Student: The target is a DUF1311 domain-containing protein from Hyphomonadaceae.

Target sequence: MQRQFSTITMALVASFAAALPATADELKDAIECEQFVAMSARQIPAGHESEAEAKALKNAWTTHVRLLSGDAETLNDERTAMSQAIFHVIYTGDAAAKQALLSSAQRCKTAPMIETSVYPVTTCAAFAKYSQEPAESTVSHHEAKALGFRARGNEEQAAVAQALAEKARERARLSSRIRHAFFTAQPNARVEPNHFGIFGEGGEPLLNSCVASMGLDVE

Starting minibinder: RFDIFRKLYNLAERFIDNGDEDALDEILRIIDEELFDDDDLEDLYQFFLYLLIRARRKGINLGENERLQDIFKRIFGDDMFEELVDRVERAARR

Predicted complex (target, then binder):
Amino acid sequence: MQRQFSTITMALVASFAAALPATADELKDAIECEQFVAMSARQIPAGHESEAEAKALKNAWTTHVRLLSGDAETLNDERTAMSQAIFHVIYTGDAAAKQALLSSAQRCKTAPMIETSVYPVTTCAAFAKYSQEPAESTVSHHEAKALGFRARGNEEQAAVAQALAEKARERARLSSRIRHAFFTAQPNARVEPNHFGIFGEGGEPLLNSCVASMGLDVE
Amino acid sequence: RFDIFRKLYNLAERFIDNGDEDALDEILRIIDEELFDDDDLEDLYQFFLYLLIRARRKGINLGENERLQDIFKRIFGDDMFEELVDRVERAARR
Repeated sequence: MQRQFSTITMALVASFAAALPATADELKDAIECEQFVAMSARQIPAGHESEAEAKALKNAWTTHVRLLSGDAETLNDERTAMSQAIFHVIYTGDAAAKQALLSSAQRCKTAPMIETSVYPVTTCAAFAKYSQEPAESTVSHHEAKALGFRARGNEEQAAVAQALAEKARERARLSSRIRHAFFTAQPNARVEPNHFGIFGEGGEPLLNSCVASMGLDVE
Repeated sequence: RFDIFRKLYNLAERFIDNGDEDALDEILRIIDEELFDDDDLEDLYQFFLYLLIRARRKGINLGENERLQDIFKRIFGDDMFEELVDRVERAARR
């Protein structure tokens, strides 16, 4: 028999109940905050006065999670589990589950303390690999959209799609240069599974940190 | 933008919980037609994870859906699709 308590409350309580040594519980606590603030940030309308603060908070938690991770596959599994638990509560949970999540998440509104980031080589290899192909795919996707809108006489949407393609193209160009420099310097680097947050503003600061920490910004 | 993802999650519930195949068609139409910027792509990836994991737990393998594959790969690329399927298999664990 299913217990109303077990799906959400047990997972969240287990995440917070133990004061264990840093990596396991600290990582789960950070992942909860990362996923919660990411969801909260998407509730902020573009141009709202809180937008910059919400994005900065999201980026701080994402950076913290990535610095705490020691095993990319375990990190991806924990992120997936936490993401699914939070989304389930928010979109389908009862009032008690929602209240428990919100109470637990109050701590997430304070940015974590982050020291200078130094990422593992395998994490940087993943950033280098997975930043370029998605950006290139996004360029092609938006360019095809722009062509379709023009063919239908919708110049307004064609211009929006073209602007998005140009934004993605700049990311693709940067990613291509960083990927080339990185794998030239580290030709045998093992690539971890993809880490979340390699898109948009969340991914670019991490790529820049990898470039800096590995000394790839020569000349 | 925010309204788009709320609509997508509501449609996902109709598809997963009630077997509403028209809801899946609408999900794929919205994603195919909407213009997502870089800031939205992480949320879109999370939505695909949610949809595929929940469907897989009901015995539905959306990773084999050709239209979904095409849409996802056009936006994110082939390597990201392989990673998505791997994560879904691990998360569904049934």

All structures and binding effects here are computed predictions, not laboratory measurements.

The first variant makes the binder swaps E42Q and D43S. What happens?

Tutor: Binder Glu42 forms a salt bridge with target Lys58 and lies against Gly197 and Phe199, while binder Asp43 pairs with target Arg42. The change is predicted to be severely damaging. Gln42 only grazes target Phe199, and Ser43 hydrogen-bonds to target Arg42. Losing the charge pairing is the likely cost, though neither swap is isolated. The starting design remains the incumbent, the best so far.

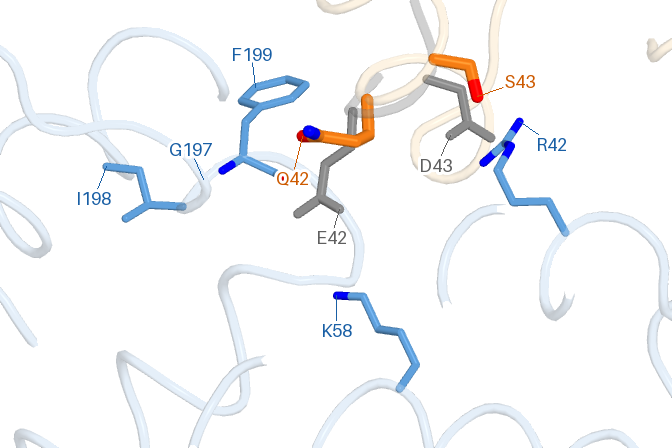
E42Q and D43S, with old side chains gray, new ones orange, and target residues including Arg42, Lys58 and Phe199 blue. Only one of the repeated predictions is pictured each time, with dashes for its possible hydrogen bonds; the discussion ignores those that don't recur across predictions.

Student: What about E34L with R90K?

Tutor: Binder Glu34 brushes target Lys145, and binder Arg90 bridges target Glu73 and Asp77. This variant is predicted to be damaging and is dropped. Leu34 skims target His141, while Lys90 pairs only with target Glu73. Arginine's broad charged tip may span these acids better than lysine's amine.

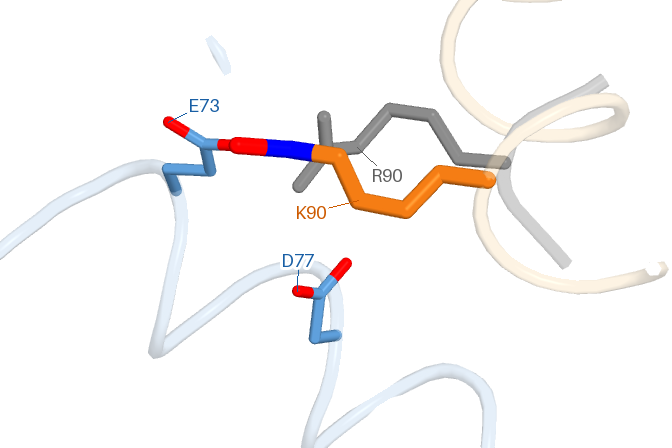
R90K beside target Glu73 and Asp77.

Student: And Y45F with L49F?

Tutor: Binder Tyr45 and Leu49 both rest on target Phe196. The pair is predicted to be tolerated, with no real gain, so the incumbent stays. Phe45 meets target Phe199, and Phe49 meets target Asn76, Asp77 and Thr80, apparently trading old contacts for comparable ones.

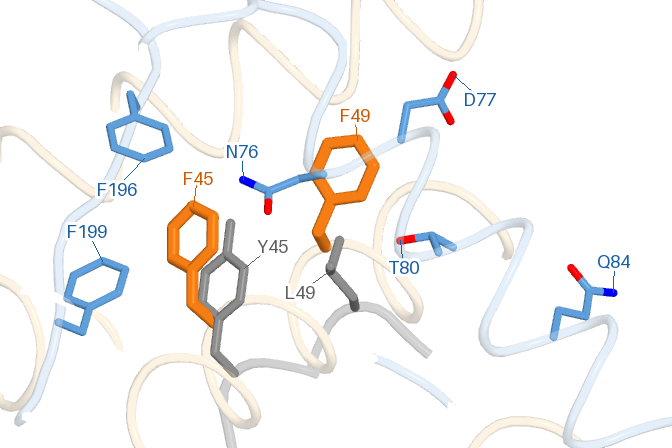
Y45F and L49F with target Asn76, Asp77, Thr80, Phe196 and Phe199.

Student: How do E13D and D78E fare?

Tutor: Binder Glu13 leans on target Thr92, and binder Asp78 has no steady partner. These swaps are predicted to be tolerated but neutral, and are not kept. The shorter Asp13 loses its contact, while the backbone of Glu78 hydrogen-bonds to target Glu133. The changes may offset each other or simply matter little.

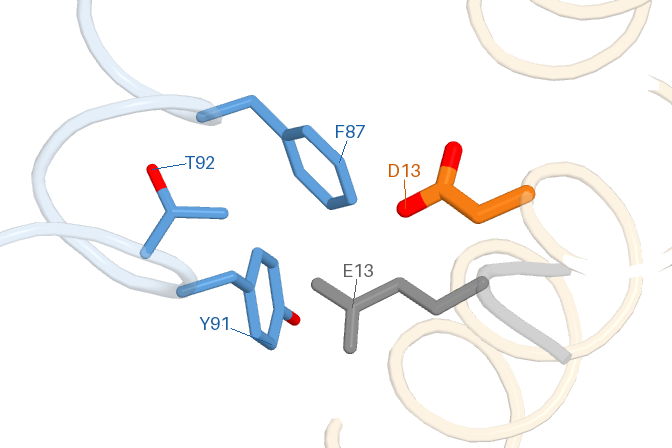
E13D near target Phe87, Tyr91 and Thr92.

Student: What do D39E and I75V do?

Tutor: Binder Asp39 pairs with target Lys55, close to Glu201. Binder Ile75 touches target His141 and bonds through its backbone to Thr138. The variant is predicted to be damaging, so the incumbent holds. Val75 keeps those contacts, but Glu39 loses the salt bridge and lies against target Gly200 and Glu201. An unpaired acid beside another acid plausibly explains the setback.

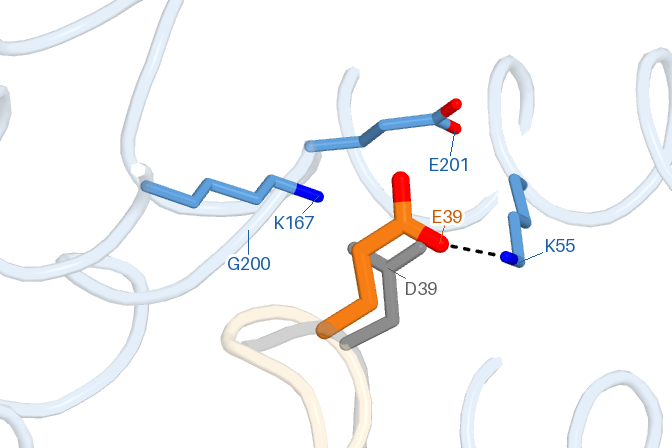
D39E among target Lys55, Lys167, Gly200 and Glu201.

Student: What about R6Q with E13V?

Tutor: Binder Arg6 hydrogen-bonds to target Gln43, and binder Glu13 rests on target Thr92. This combination is predicted to be advantageous and becomes the incumbent. Gln6 lightly contacts target Tyr91 and Lys98, Val13 stays on Thr92, and binder Phe2 and Phe5 settle onto Tyr91. Uncharged side chains may suit this partly nonpolar patch, but the credit belongs to the pair.

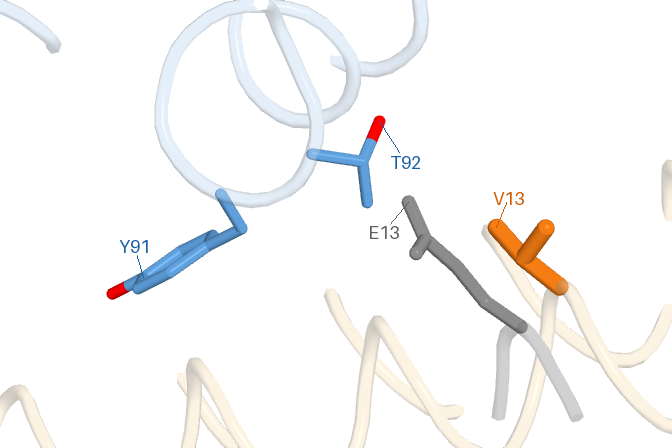
E13V beside target Tyr91 and Thr92.

Student: And R54F with R74F?

Tutor: Binder Arg54 lies against target His88, while binder Arg74 grazes target Ser137 and His141. Replacing them is predicted to be severely damaging, and both arginines stay. Phe54 has no steady contact, though Phe74 meets target Ser140, His141 and Ala144. Losing the His88 contact, or removing positive charges from an acidic binder, may outweigh that packing.

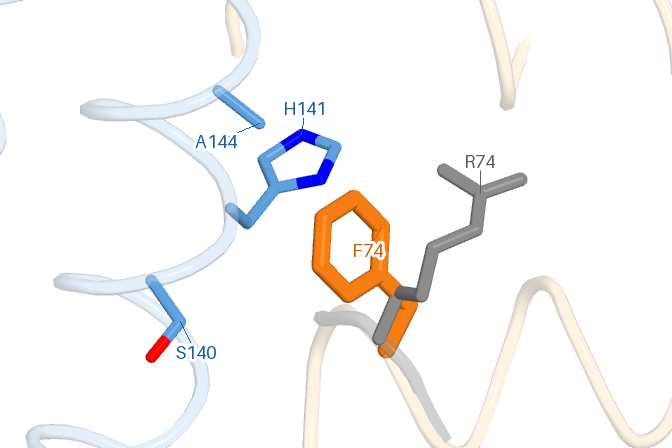
R74F with target Ser140, His141 and Ala144.

Student: What comes of L35F and D37A?

Tutor: Binder Leu35 nestles among target Lys145, Phe149, Val160 and Ala161, and binder Asp37 brushes target Leu164. The result is predicted to be damaging, leaving the incumbent in place. Phe35 sits at target His141 instead, Ala37 skims target Thr138 and His142, and neighbouring backbone hydrogen bonds disappear. The ring probably fits leucine's hydrophobic niche poorly and displaces the loop.

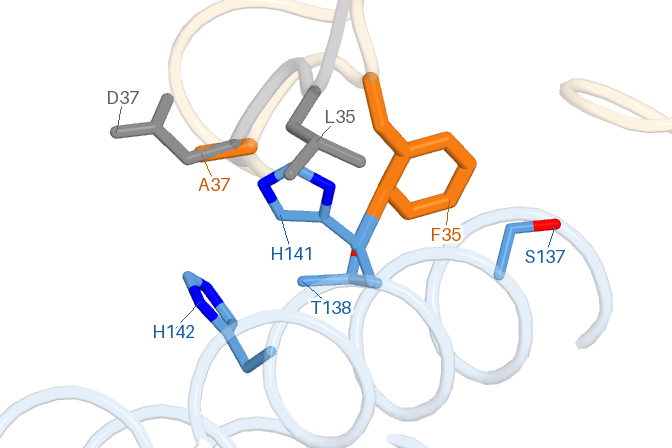
L35F and D37A near target Thr138, His141 and His142, with the old binder overlaid on the new pose.

Student: How about E33V with E83K?

Tutor: Both acids make only glancing contact, binder Glu33 with target Lys145 and binder Glu83 with target Tyr130 and Pro193. The pair is predicted to be damaging and is set aside. Val33 still grazes Lys145, and Lys83 gains a hydrogen bond to target Tyr130. The contacts do not explain the decline.

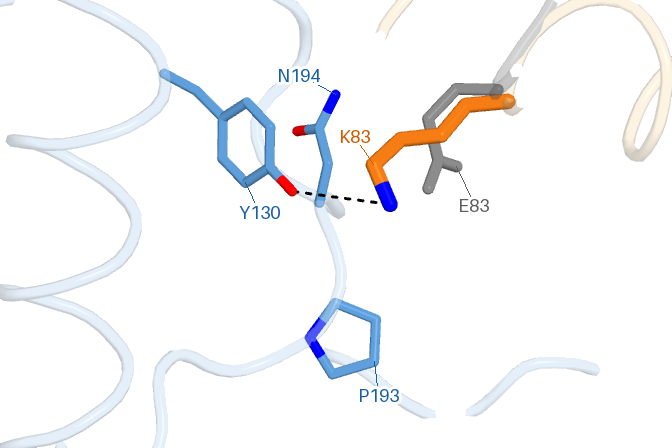
E83K near target Tyr130, Pro193 and Asn194.

Student: And E33Q with M80Q?

Tutor: Binder Glu33 brushes target Lys145, and binder Met80 rests on target Tyr130 and Pro134. This variant is predicted to be tolerated, roughly level with the incumbent, which stays. Gln33 keeps its light contact, and Gln80 lies against target Pro134 and Phe199. Glutamine's similar length and flexibility may let it stand in for methionine.

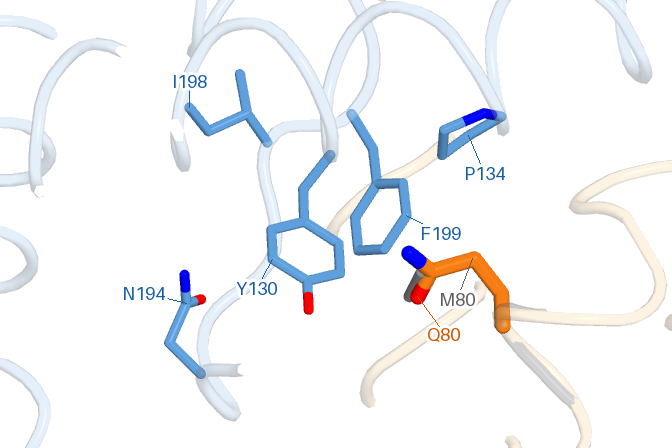
M80Q with target Tyr130, Pro134 and Phe199.

Student: What happens with V13Q and Q46F?

Tutor: Binder Val13 touches target Thr92, and binder Gln46 touches target Phe87. Together the swaps are predicted to be severely damaging, so neither is kept. Gln13 still reaches Thr92, and Phe46 contacts target Ser83, Phe87 and Phe196. Crowding by the ring or added polarity at position 13 could contribute, but the contacts offer no clear cause.

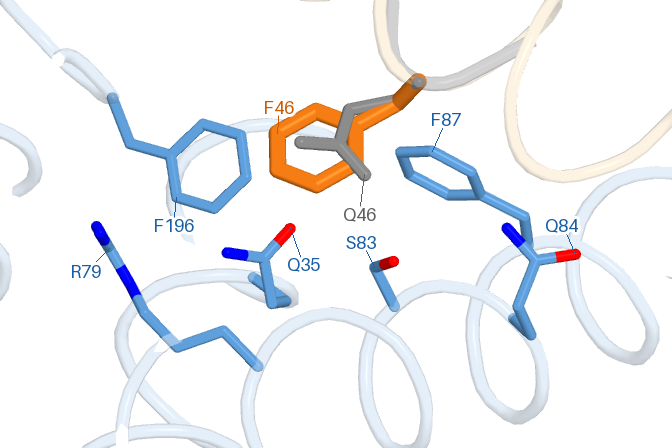
Q46F among target Ser83, Phe87 and Phe196.

Student: What about E42D with L49I?

Tutor: In the incumbent, binder Glu42 lies against target Gly197, and binder Leu49 skims target Thr80 and Gln84. The change is predicted to be tolerated, making little difference, and is not carried forward. Asp42 touches target Gly197 and Phe199 and hydrogen-bonds to the latter's backbone, while Ile49 behaves like leucine. Preserving each side chain's chemistry seems sufficient here.

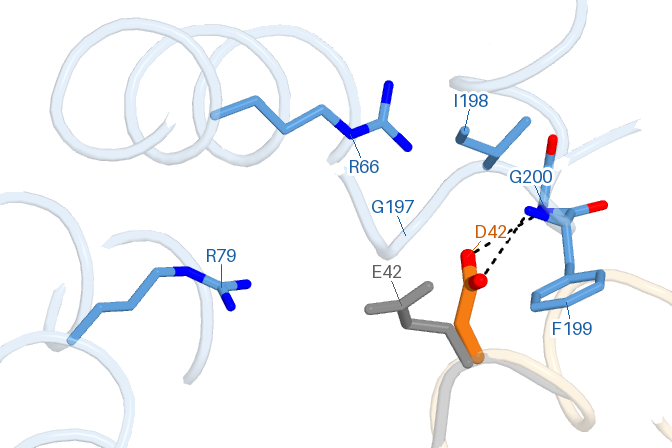
E42D beside target Gly197, Ile198, Phe199 and Gly200.

Student: How do Q69R and F76Y fare?

Tutor: Binder Gln69 has no steady target contact, and binder Phe76 grazes target Pro134 and Ser137. These swaps are predicted to be advantageous, and both join the incumbent. Arg69 also lacks a partner, but Tyr76 rests on target Phe199. That aromatic contact is a plausible reason, although an indirect or charge effect from Arg69 cannot be excluded.

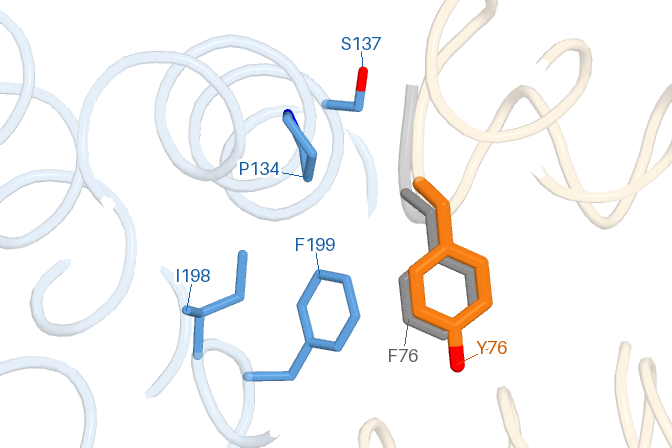
F76Y with target Pro134, Ser137, Ile198 and Phe199.

Student: And I71Y with D79E?

Tutor: Binder Ile71 has no lasting target contact. Binder Asp79 bonds through its backbone to target Glu133, despite their like charges. The pair is predicted to be tolerated, without benefit, so the incumbent stands. Tyr71 finds no partner, and Glu79 keeps both the bond and the charge mismatch, which probably explains why little changes.

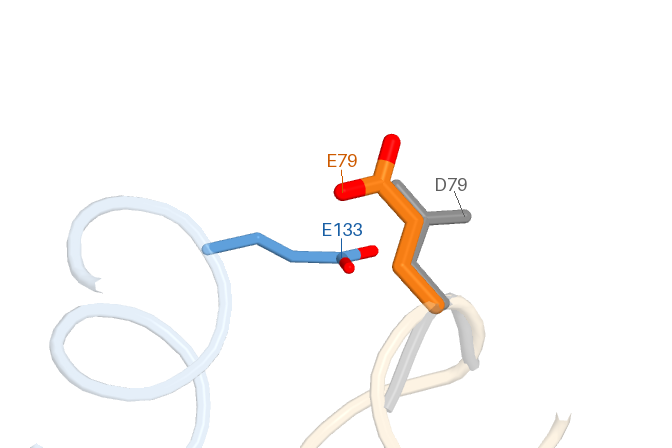
D79E beside target Glu133.

Student: What do D78S and M80F do?

Tutor: Binder Asp78 now bonds through its backbone to target Glu133, and binder Met80 contacts target Pro134, His195 and Phe199. This variant is predicted to be damaging and is discarded. Ser78 loses steady contact, while Phe80 trades target His195 for Tyr130. The lost bond or the stiffer, bulkier ring could be responsible.

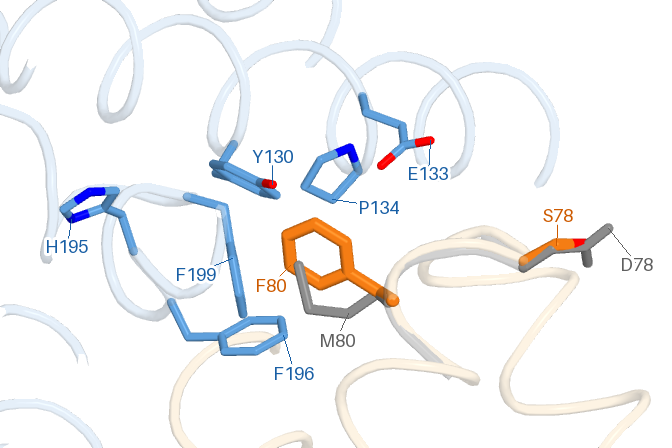
D78S and M80F near target Tyr130, Glu133, Pro134, His195 and Phe199.

Student: Which design is best overall?

Tutor: The predictions favor the one carrying R6Q, E13V, Q69R and F76Y.

Final sequence: RFDIFQKLYNLAVRFIDNGDEDALDEILRIIDEELFDDDDLEDLYQFFLYLLIRARRKGINLGENERLRDIFKRIYGDDMFEELVDRVERAARR

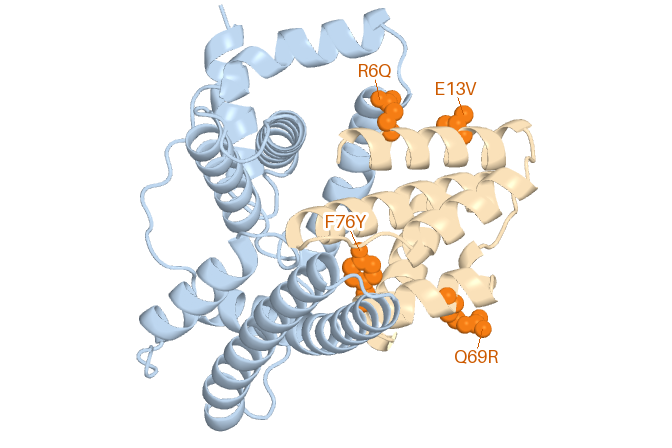
The final complex, with the target pale blue, the binder pale orange, and side chains that differ from the start as orange spheres.

Student: What does this target want from a binder?

Tutor: The predictions favor nonpolar contacts of the proper size. Binder Phe2, Phe5 and Tyr9 gather around target Tyr91, with uncharged Gln6 and Val13 alongside. Binder Leu35 fills the niche by target Phe149 and Val160. Binder Leu41, Tyr76 and a flexible side chain at 80 meet target Phe199.

They also favor charge in particular places: acids at binder positions 42 and 43, facing the target's Gly197 loop and Arg42, and arginines at 54 and 90, facing target His88 and Asp77. Binder positions 45, 49, 71 and 79 accept the swaps tried.

Because the swaps come in pairs, warnings about single positions are inferences. Still, the predictions argue against neutralizing binder positions 42 and 43 together, lengthening Asp39 beside target Glu201, reversing the charge at 83, or replacing those arginines. Phenylalanine at 35, 46 or 80 also deserves caution, since a larger ring can make new contacts in a design whose predicted binding gets worse.